The starting design is an 86-residue helical minibinder that lays its third and fourth helices against a DUF4325 domain-containing protein from a Nitrospirota bacterium.

Target sequence: MDVRHITLFDLIGPVCSTAAAGRQINQMVQTLLNEGCSVKLDFHGVRLVTPSFYEAVVQDLYSVFQEDDLHPRFSLMNLPISFPRHPDITPP

Starting binder sequence: SLEEVKEEFDLDNLTDEDFKKLMKKMEKAIKEVGKKLSSLEDRDKYYDLMEMKEYVEKYYEAYKKSGDEEYLEILKLYIIAFFEQL

Computed backbone of the complex, before any changes:
């Protein structure tokens, strides 16, 4: 199984804040998964990730791929402290 | 512009009054962007800006309730991203 490492800082820069950029990453991820690769999204150097960006990145992945197939083949690395978390979940 | 916002506001020490002024500035910018919703790119930009403003508000409230400087740092990143995207 071939593992593909996507470095978001190199592709986008320190701020991942647009749905449009997220959709571009989604297309890359789906293409690699369809080719039989595993994918790691590396957020090293990224300072901000907005909910709209991340939602676009993962859009349809869980409906297109079986969860048991996807879970071991798609992972995230080096998440910034600003990674979208609902403030109500984060302890005060 | 981001430079104008940084000159007008001390982002490390926002008062409630300055925060209200900042929110009005962001709302005005969103309304200007909302006048030209003719393409997917225009609609994406409008909704991305609305989300960033919403999260600035959420993190400001969280910062005020907790005093956690991590929330202040995150809201500053959202403000910067908002005005850089305009």
């Amino acid at each position: 199984m071939d593992v593909r490492h996507i470095t978001l800082f190199d592709l986008i820069g320190p701020v991942c804040s647009t749905a449009a950029a997220g959709r571009q990453i989604n297309q890359m991820v789906q293409t690699l998964l369809n080719e039989g690769c595993s994918v790691k999204l590396d957020f090293h150097g990224v300072r901000l990730v907005t909910p709209s960006f991340y939602e676009a990145v993962v859009q349809d992945l869980y409906s297109v791929f079986q969860e048991d197939d996807l879970h071991p083949r798609f992972s995230l690395m080096n998440l910034p402290i600003s990674f979208p978390r609902h403030p109500d979940i984060t302890p005060p | 512009s981001l430079e104008e916002v940084k000159e007008e506001f001390d982002l490390d020490n926002l008062t409630d009054e300055d925060f209200k002024k900042l929110m009005k500035k962001m709302e005005k910018a969103i309304k200007e962007v909302g006048k030209k919703l003719s393409s997917l790119e225009d609609r994406d930009k409008y909704y991305d800006l609305m989300e960033m403003k919403e999260y600035v508000e959420k993190y400001y409230e969280a910062y005020k309730k907790s005093g956690d400087e991590e929330y202040l740092e995150i809201l500053k990143l959202y403000i910067i991203a908002f005005f850089e995207q305009l």

All structures and binding outcomes here are computed predictions, not measurements.

On the binder's third helix, Asp44 forms a salt bridge with target Arg23, and Asp48 touches target Thr18 and hydrogen-bonds to the backbone of Ala19. Binder Glu51 hydrogen-bonds to target Ser52 and joins Tyr55 against target Pro51. From the fourth helix, Glu70, Ile74 and Leu77 meet target Ile81, Ser82 and Arg47 respectively, while Tyr78 rests on target Leu48 and Thr50. Each design mutates the best binder so far, the incumbent.

The first design changes methionine 52 to arginine and tyrosine 78 to histidine. Predicted binding is far weaker. Met52 only grazed target Ser17 and Thr50, whereas Tyr78 was packed into the interface. A new charge or a smaller ring could be responsible, but no reliable pose emerges to show which.

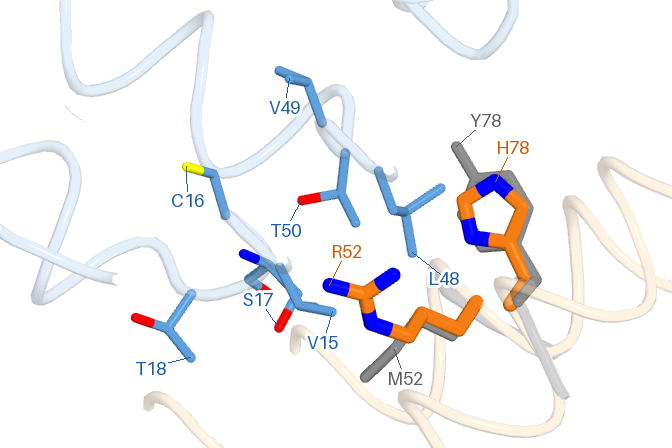
Methionine 52 to arginine and tyrosine 78 to histidine, overlaid on the earlier pose near target Ser17, Leu48 and Thr50, with old side chains gray, new ones orange and target residues blue. Dashes in these pictures mark polar contacts in a single prediction; the text counts only contacts that most of the models share.

Mutating glutamate 54 to tyrosine and lysine 58 to glutamate makes predicted binding far stronger. Neither third-helix position had a steady contact before. Now Tyr54 lies along target Thr90, Pro91 and Pro92 and hydrogen-bonds to the Thr90 backbone, while Glu58 meets target Ile89. Binder Tyr55 also reaches Ile89 and Glu73 gains a salt bridge to target Arg47, although Glu70 loosens from target Ile81. Aromatic rings pack well against proline, which plausibly helps, but the mutations share the credit. Both are carried forward.

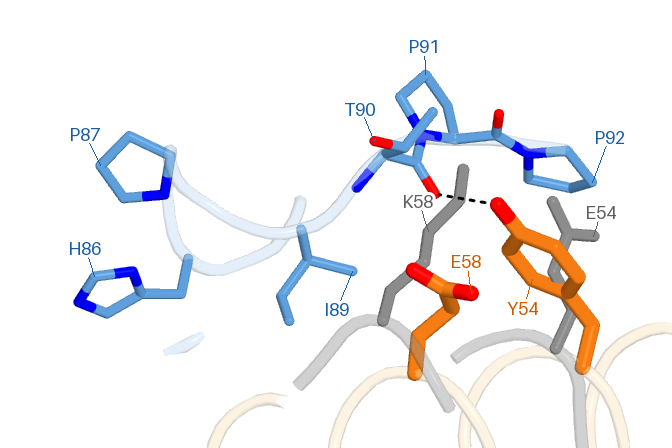
Glutamate 54 to tyrosine and lysine 58 to glutamate, beside target Ile89 through Pro92.

Changing glutamate 70 to glutamine and glutamate 84 to methionine is predicted to be damaging. On the fourth helix, Gln70 packs against target Ile81, which the glutamate only brushed, and position 84 has no steady contact either way. However, binder Tyr54 loses target Thr90 and Tyr55 loses target Ile89, which may outweigh the gain.

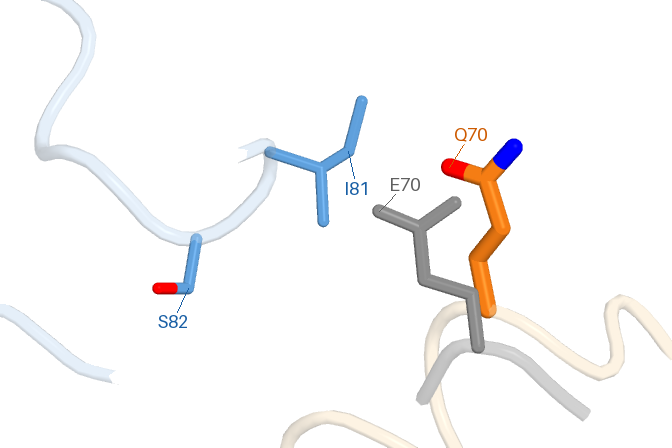
Glutamate 70 to glutamine, near target Ile81 and Ser82.

With tyrosine 55 to arginine and alanine 81 to phenylalanine, the design is expected to be a much weaker binder. It cannot be placed with confidence. Tyr55 lay among target Pro51, Ile89 and Pro92, a nonpolar patch that probably suits a ring better than a charge. Ala81 sat just within reach of target Val15 and Ser17, where phenylalanine may not fit.

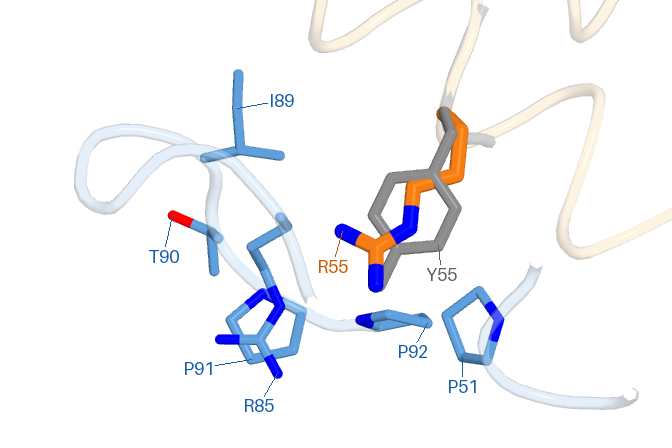
Tyrosine 55 to arginine, overlaid on the earlier pose among target Pro51, Ile89 and Pro92.

The pairing of leucine 40 to methionine and aspartate 44 to threonine is strongly disfavored by the calculation. Both original residues engaged target Arg23, through packing and a salt bridge respectively. Neutral threonine cannot replace that charge pairing, a plausible cost, though the new pose is uncertain.

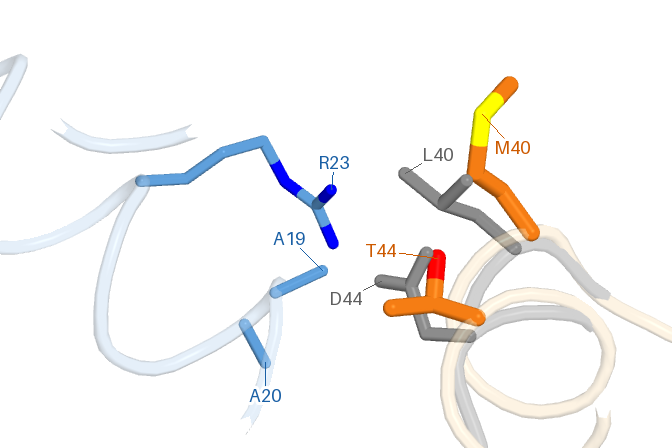
Leucine 40 to methionine and aspartate 44 to threonine, overlaid on the earlier pose by target Ala19 and Arg23.

Next come aspartate 10 to asparagine and tyrosine 54 to lysine, and predicted binding is much weaker. Position 10, in a loop, has no steady target contact in either form. Lys54 gives up the tyrosine's hold on target Thr90 through Pro92. Binder Tyr55 also loses Pro92 and the Glu73 salt bridge disappears, while Tyr71 picks up target Arg85.

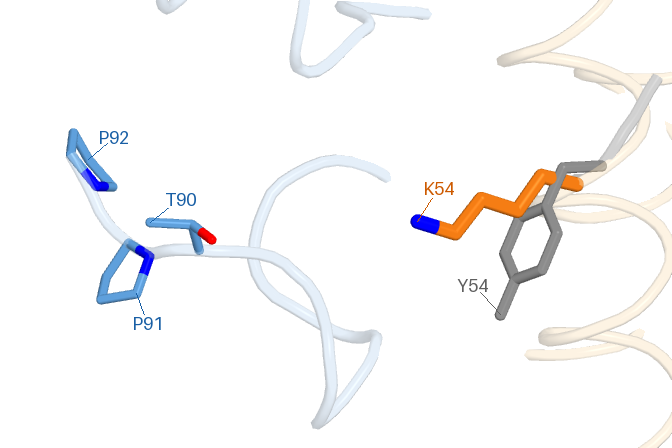
Tyrosine 54 to lysine, beside target Thr90, Pro91 and Pro92.

Converting tyrosine 59 to phenylalanine and tyrosine 71 to phenylalanine is predicted to be very damaging. Both tyrosines hydrogen-bonded to target His86, Tyr59 through the histidine's backbone. Phe59 still touches target Ile89 and Phe71 still touches His86, but those bonds are gone. Since only hydroxyl groups were removed, at least one of them appears important.

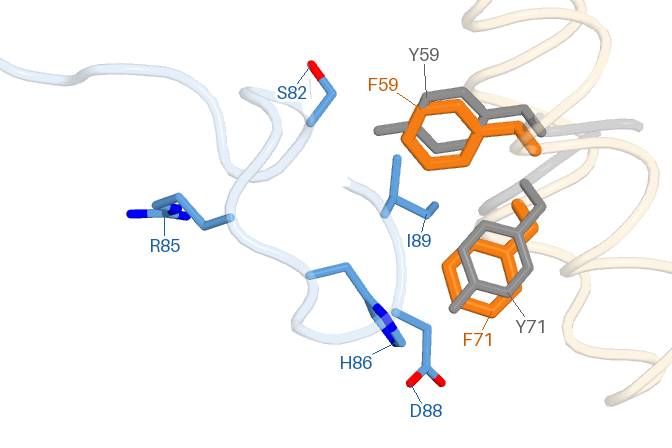
Tyrosines 59 and 71 to phenylalanine, around target His86 and Ile89.

Glutamate 51 to methionine with tyrosine 78 to isoleucine gives far weaker predicted binding. The binder adopts a different pose, with Met51 on target Leu48 and Pro51, and Ile78 on target Val15 and Leu48. This nonpolar packing apparently cannot replace the glutamate's hydrogen bonds to target Ser52 and the tyrosine's fit against target Thr50.

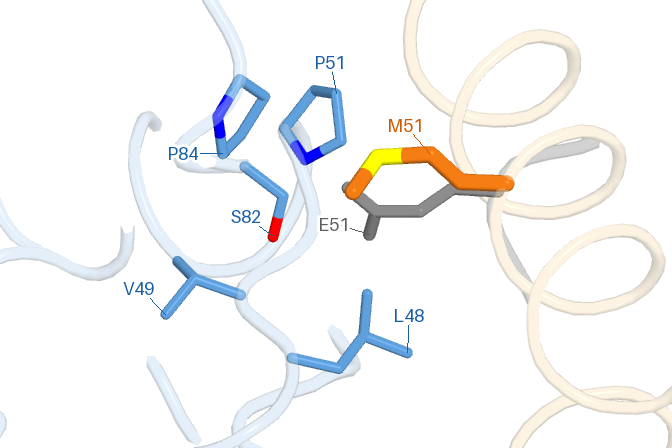
Glutamate 51 to methionine near target Leu48 and Pro51, with the old binder overlaid on the new pose.

At the same positions, glutamate 51 to asparagine and tyrosine 78 to phenylalanine are heavily disfavored by the calculation. No dependable pose results. The shorter, neutral asparagine may fail to engage both the backbone and side chain of target Ser52, though the missing hydroxyl at binder position 78 could also matter.

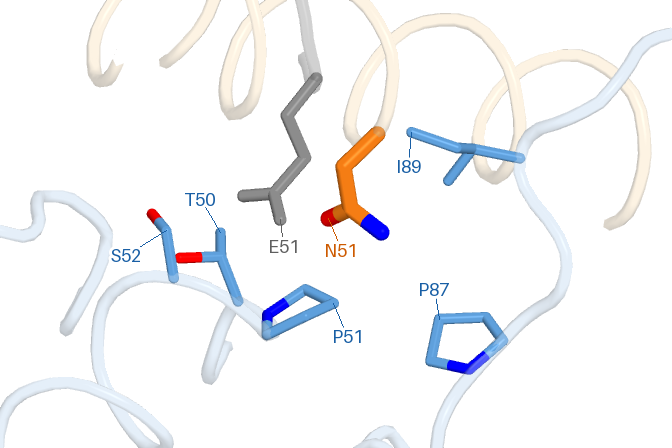
Glutamate 51 to asparagine, by target Thr50, Pro51 and Ser52.

A design carrying tyrosine 47 to asparagine and tyrosine 54 to lysine is expected to be a far weaker binder. Position 47 makes no steady contact before or after, and Lys54 again lets go of target Thr90 through Pro92. The same loss alongside different partner mutations points to position 54 as the likely cause.

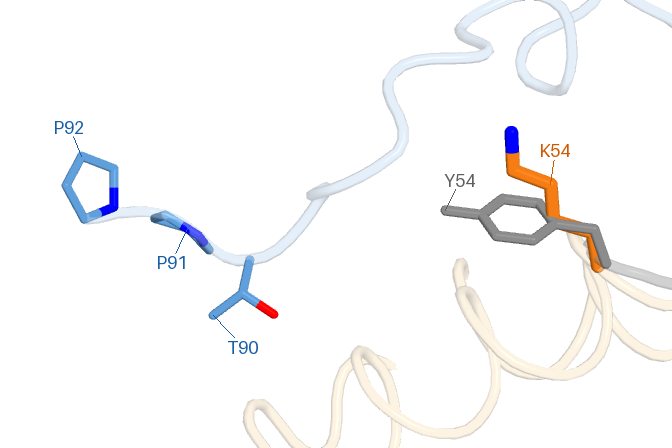
Tyrosine 54 to lysine, with target Thr90 through Pro92.

For tyrosine 55 to phenylalanine plus tyrosine 78 to phenylalanine, predicted binding is much weaker. Phe55 keeps target Pro51 but trades Ile89 and Pro92 for Pro84, and Phe78 keeps target Leu48 but loses Thr50. The pose shifts: binder Glu51 gains a hydrogen bond to Thr50, while Tyr54 slips off target Thr90 and Pro91. Even conservative mutations can disturb their neighbors' contacts.

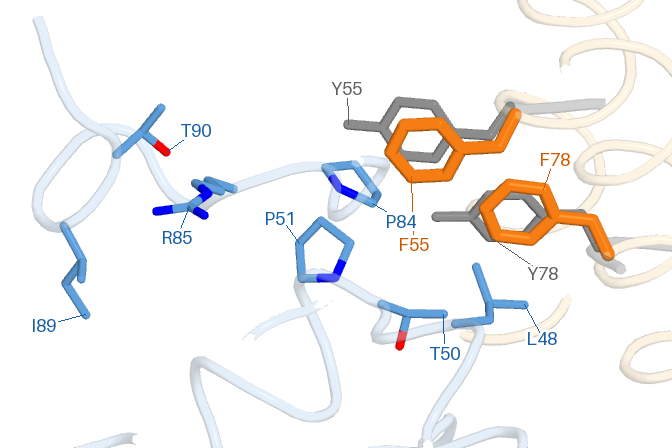
Tyrosines 55 and 78 to phenylalanine, near target Leu48, Pro51 and Pro84.

Changing glutamate 3 to tyrosine and aspartate 18 to glutamate is predicted to be advantageous. These positions, on the first and second helices, have no steady target contact before or after. Elsewhere, binder Tyr59 and Glu70 gain packing against target His86, and Glu70 hydrogen-bonds to it. The contacts do not explain how the mutations bring this about. This design becomes the incumbent.

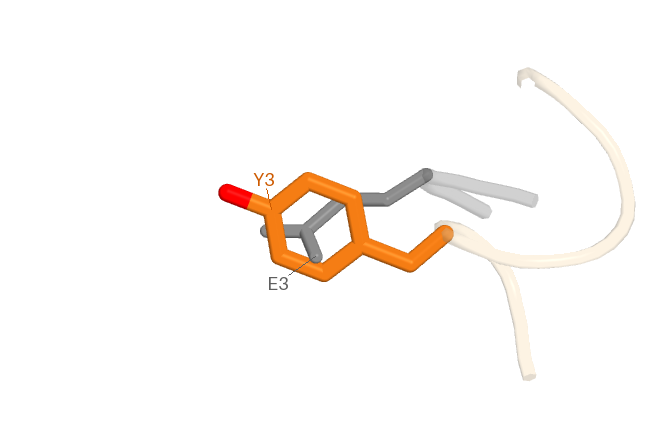
Glutamate 3 to tyrosine, with no target residue close enough to draw.

Tyrosine 54 to leucine, combined with tyrosine 71 to histidine, is predicted to be highly damaging. In the incumbent, Tyr54 hydrogen-bonds to the backbones of target Thr90 and Pro91, while Tyr71 leans on target His86 and hydrogen-bonds to Asp88. Leu54 holds no steady contact and His71 merely skims target Pro87, suggesting that neither has the necessary reach.

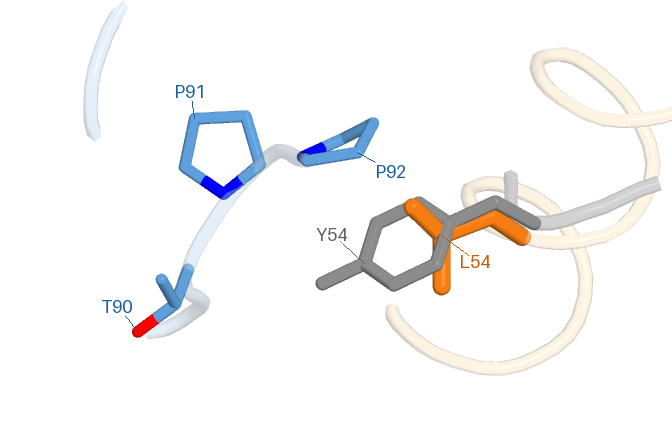
Tyrosine 54 to leucine, alongside target Thr90 through Pro92.

Mutating glutamate 70 to glutamine and tyrosine 71 to aspartate leaves predicted binding far weaker. Gln70 exchanges the hydrogen bond to target His86 for a faint touch on Ile81 and Ser82. Asp71 keeps none of the tyrosine's contacts and may be repelled by target Asp88.

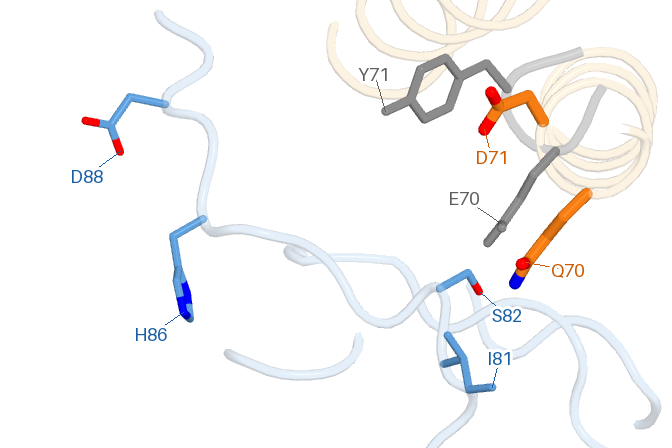
Glutamate 70 to glutamine and tyrosine 71 to aspartate, near target Ile81, Ser82, His86 and Asp88.

Aspartate 44 to arginine with tyrosine 54 to valine is expected to yield a much weaker binder. Its placement is unresolved, but the chemistry suggests reasons: arginine puts a like charge opposite target Arg23, and valine lacks the ring and hydroxyl that engaged target Thr90 through Pro92.

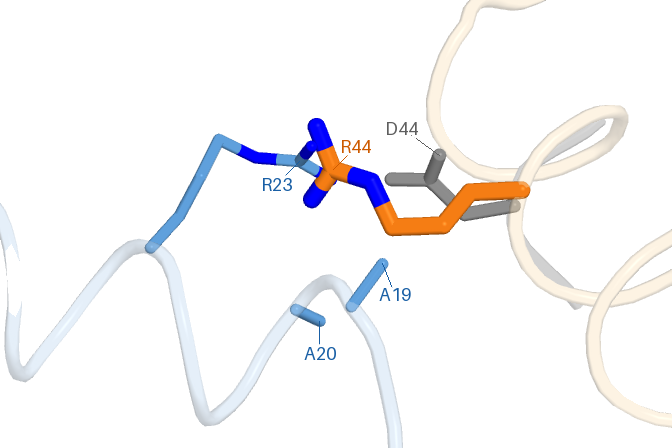
Aspartate 44 to arginine, overlaid on the earlier pose by target Ala19, Ala20 and Arg23.

Leucine 40 to isoleucine and glutamate 51 to aspartate are together sharply disfavored by the calculation. No convincing pose is found. Both mutations preserve chemical character, so the contact with target Arg23 or Ser52 probably depends on side-chain shape or length.

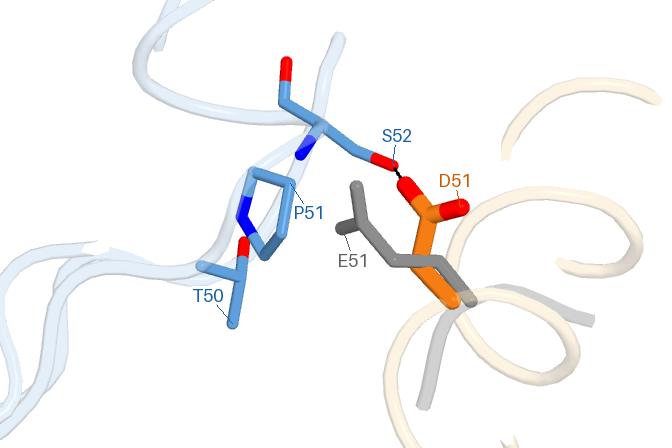
Glutamate 51 to aspartate, next to target Thr50, Pro51 and Ser52.

With glutamate 58 to aspartate and tyrosine 71 to arginine, predicted binding is far weaker. The shorter Asp58 loses target Ile89, and Arg71 holds neither target His86 nor Asp88, despite a charge that could pair with the latter. The pose shifts, and binder Tyr54 loses its hydrogen bonds to the target backbone.

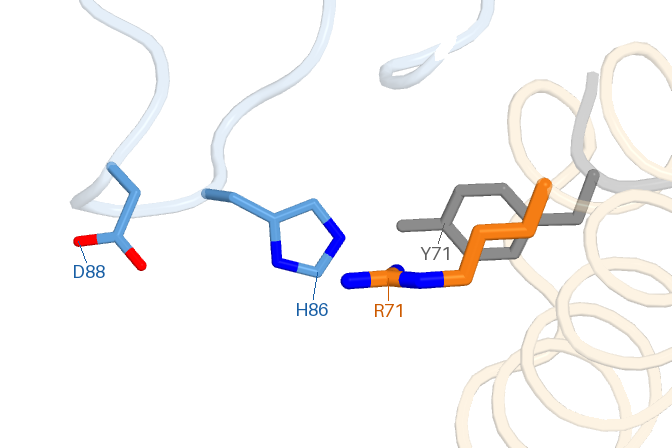
Tyrosine 71 to arginine, beside target His86 and Asp88.

The best design overall carries glutamate 3 to tyrosine, aspartate 18 to glutamate, glutamate 54 to tyrosine and lysine 58 to glutamate. Its interface is modeled with confidence, and its predicted binding is far stronger than the starting design's.

Final binder sequence: SLYEVKEEFDLDNLTDEEFKKLMKKMEKAIKEVGKKLSSLEDRDKYYDLMEMKYYVEEYYEAYKKSGDEEYLEILKLYIIAFFEQL

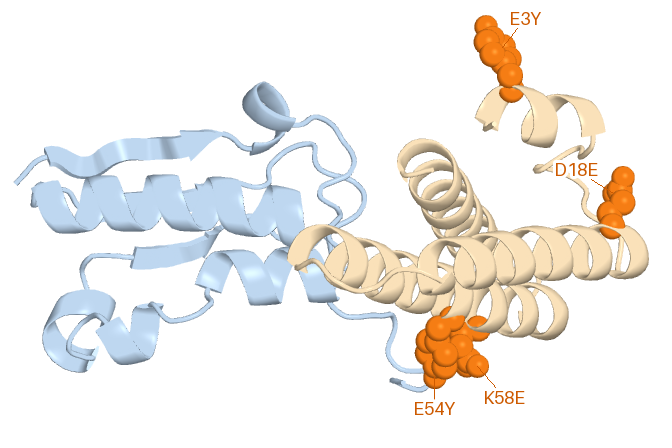
The final complex, with the target pale blue, the binder pale orange and side chains that differ from the start as orange spheres.

Against this target, the predictions favor a binder that covers the loop from His86 to Pro92 with tyrosines, whose rings pack and whose hydroxyls can hydrogen-bond. Binder Tyr54, Tyr55, Tyr59 and Tyr71 fill that role, supported by Glu58 and Glu70. The predictions also favor keeping well-placed acids: Asp44 opposite target Arg23, Glu73 opposite target Arg47, and Glu51 at target Ser52. Binder Leu40 and Tyr78 supply packing against target Arg23 and Leu48 respectively.

Because the mutations came in pairs, single-position preferences remain inferences. Still, the calculation disfavors designs that strip hydroxyls from the interface tyrosines, replace their rings with smaller or charged side chains, or shorten, neutralize or reverse the acids that contact the target.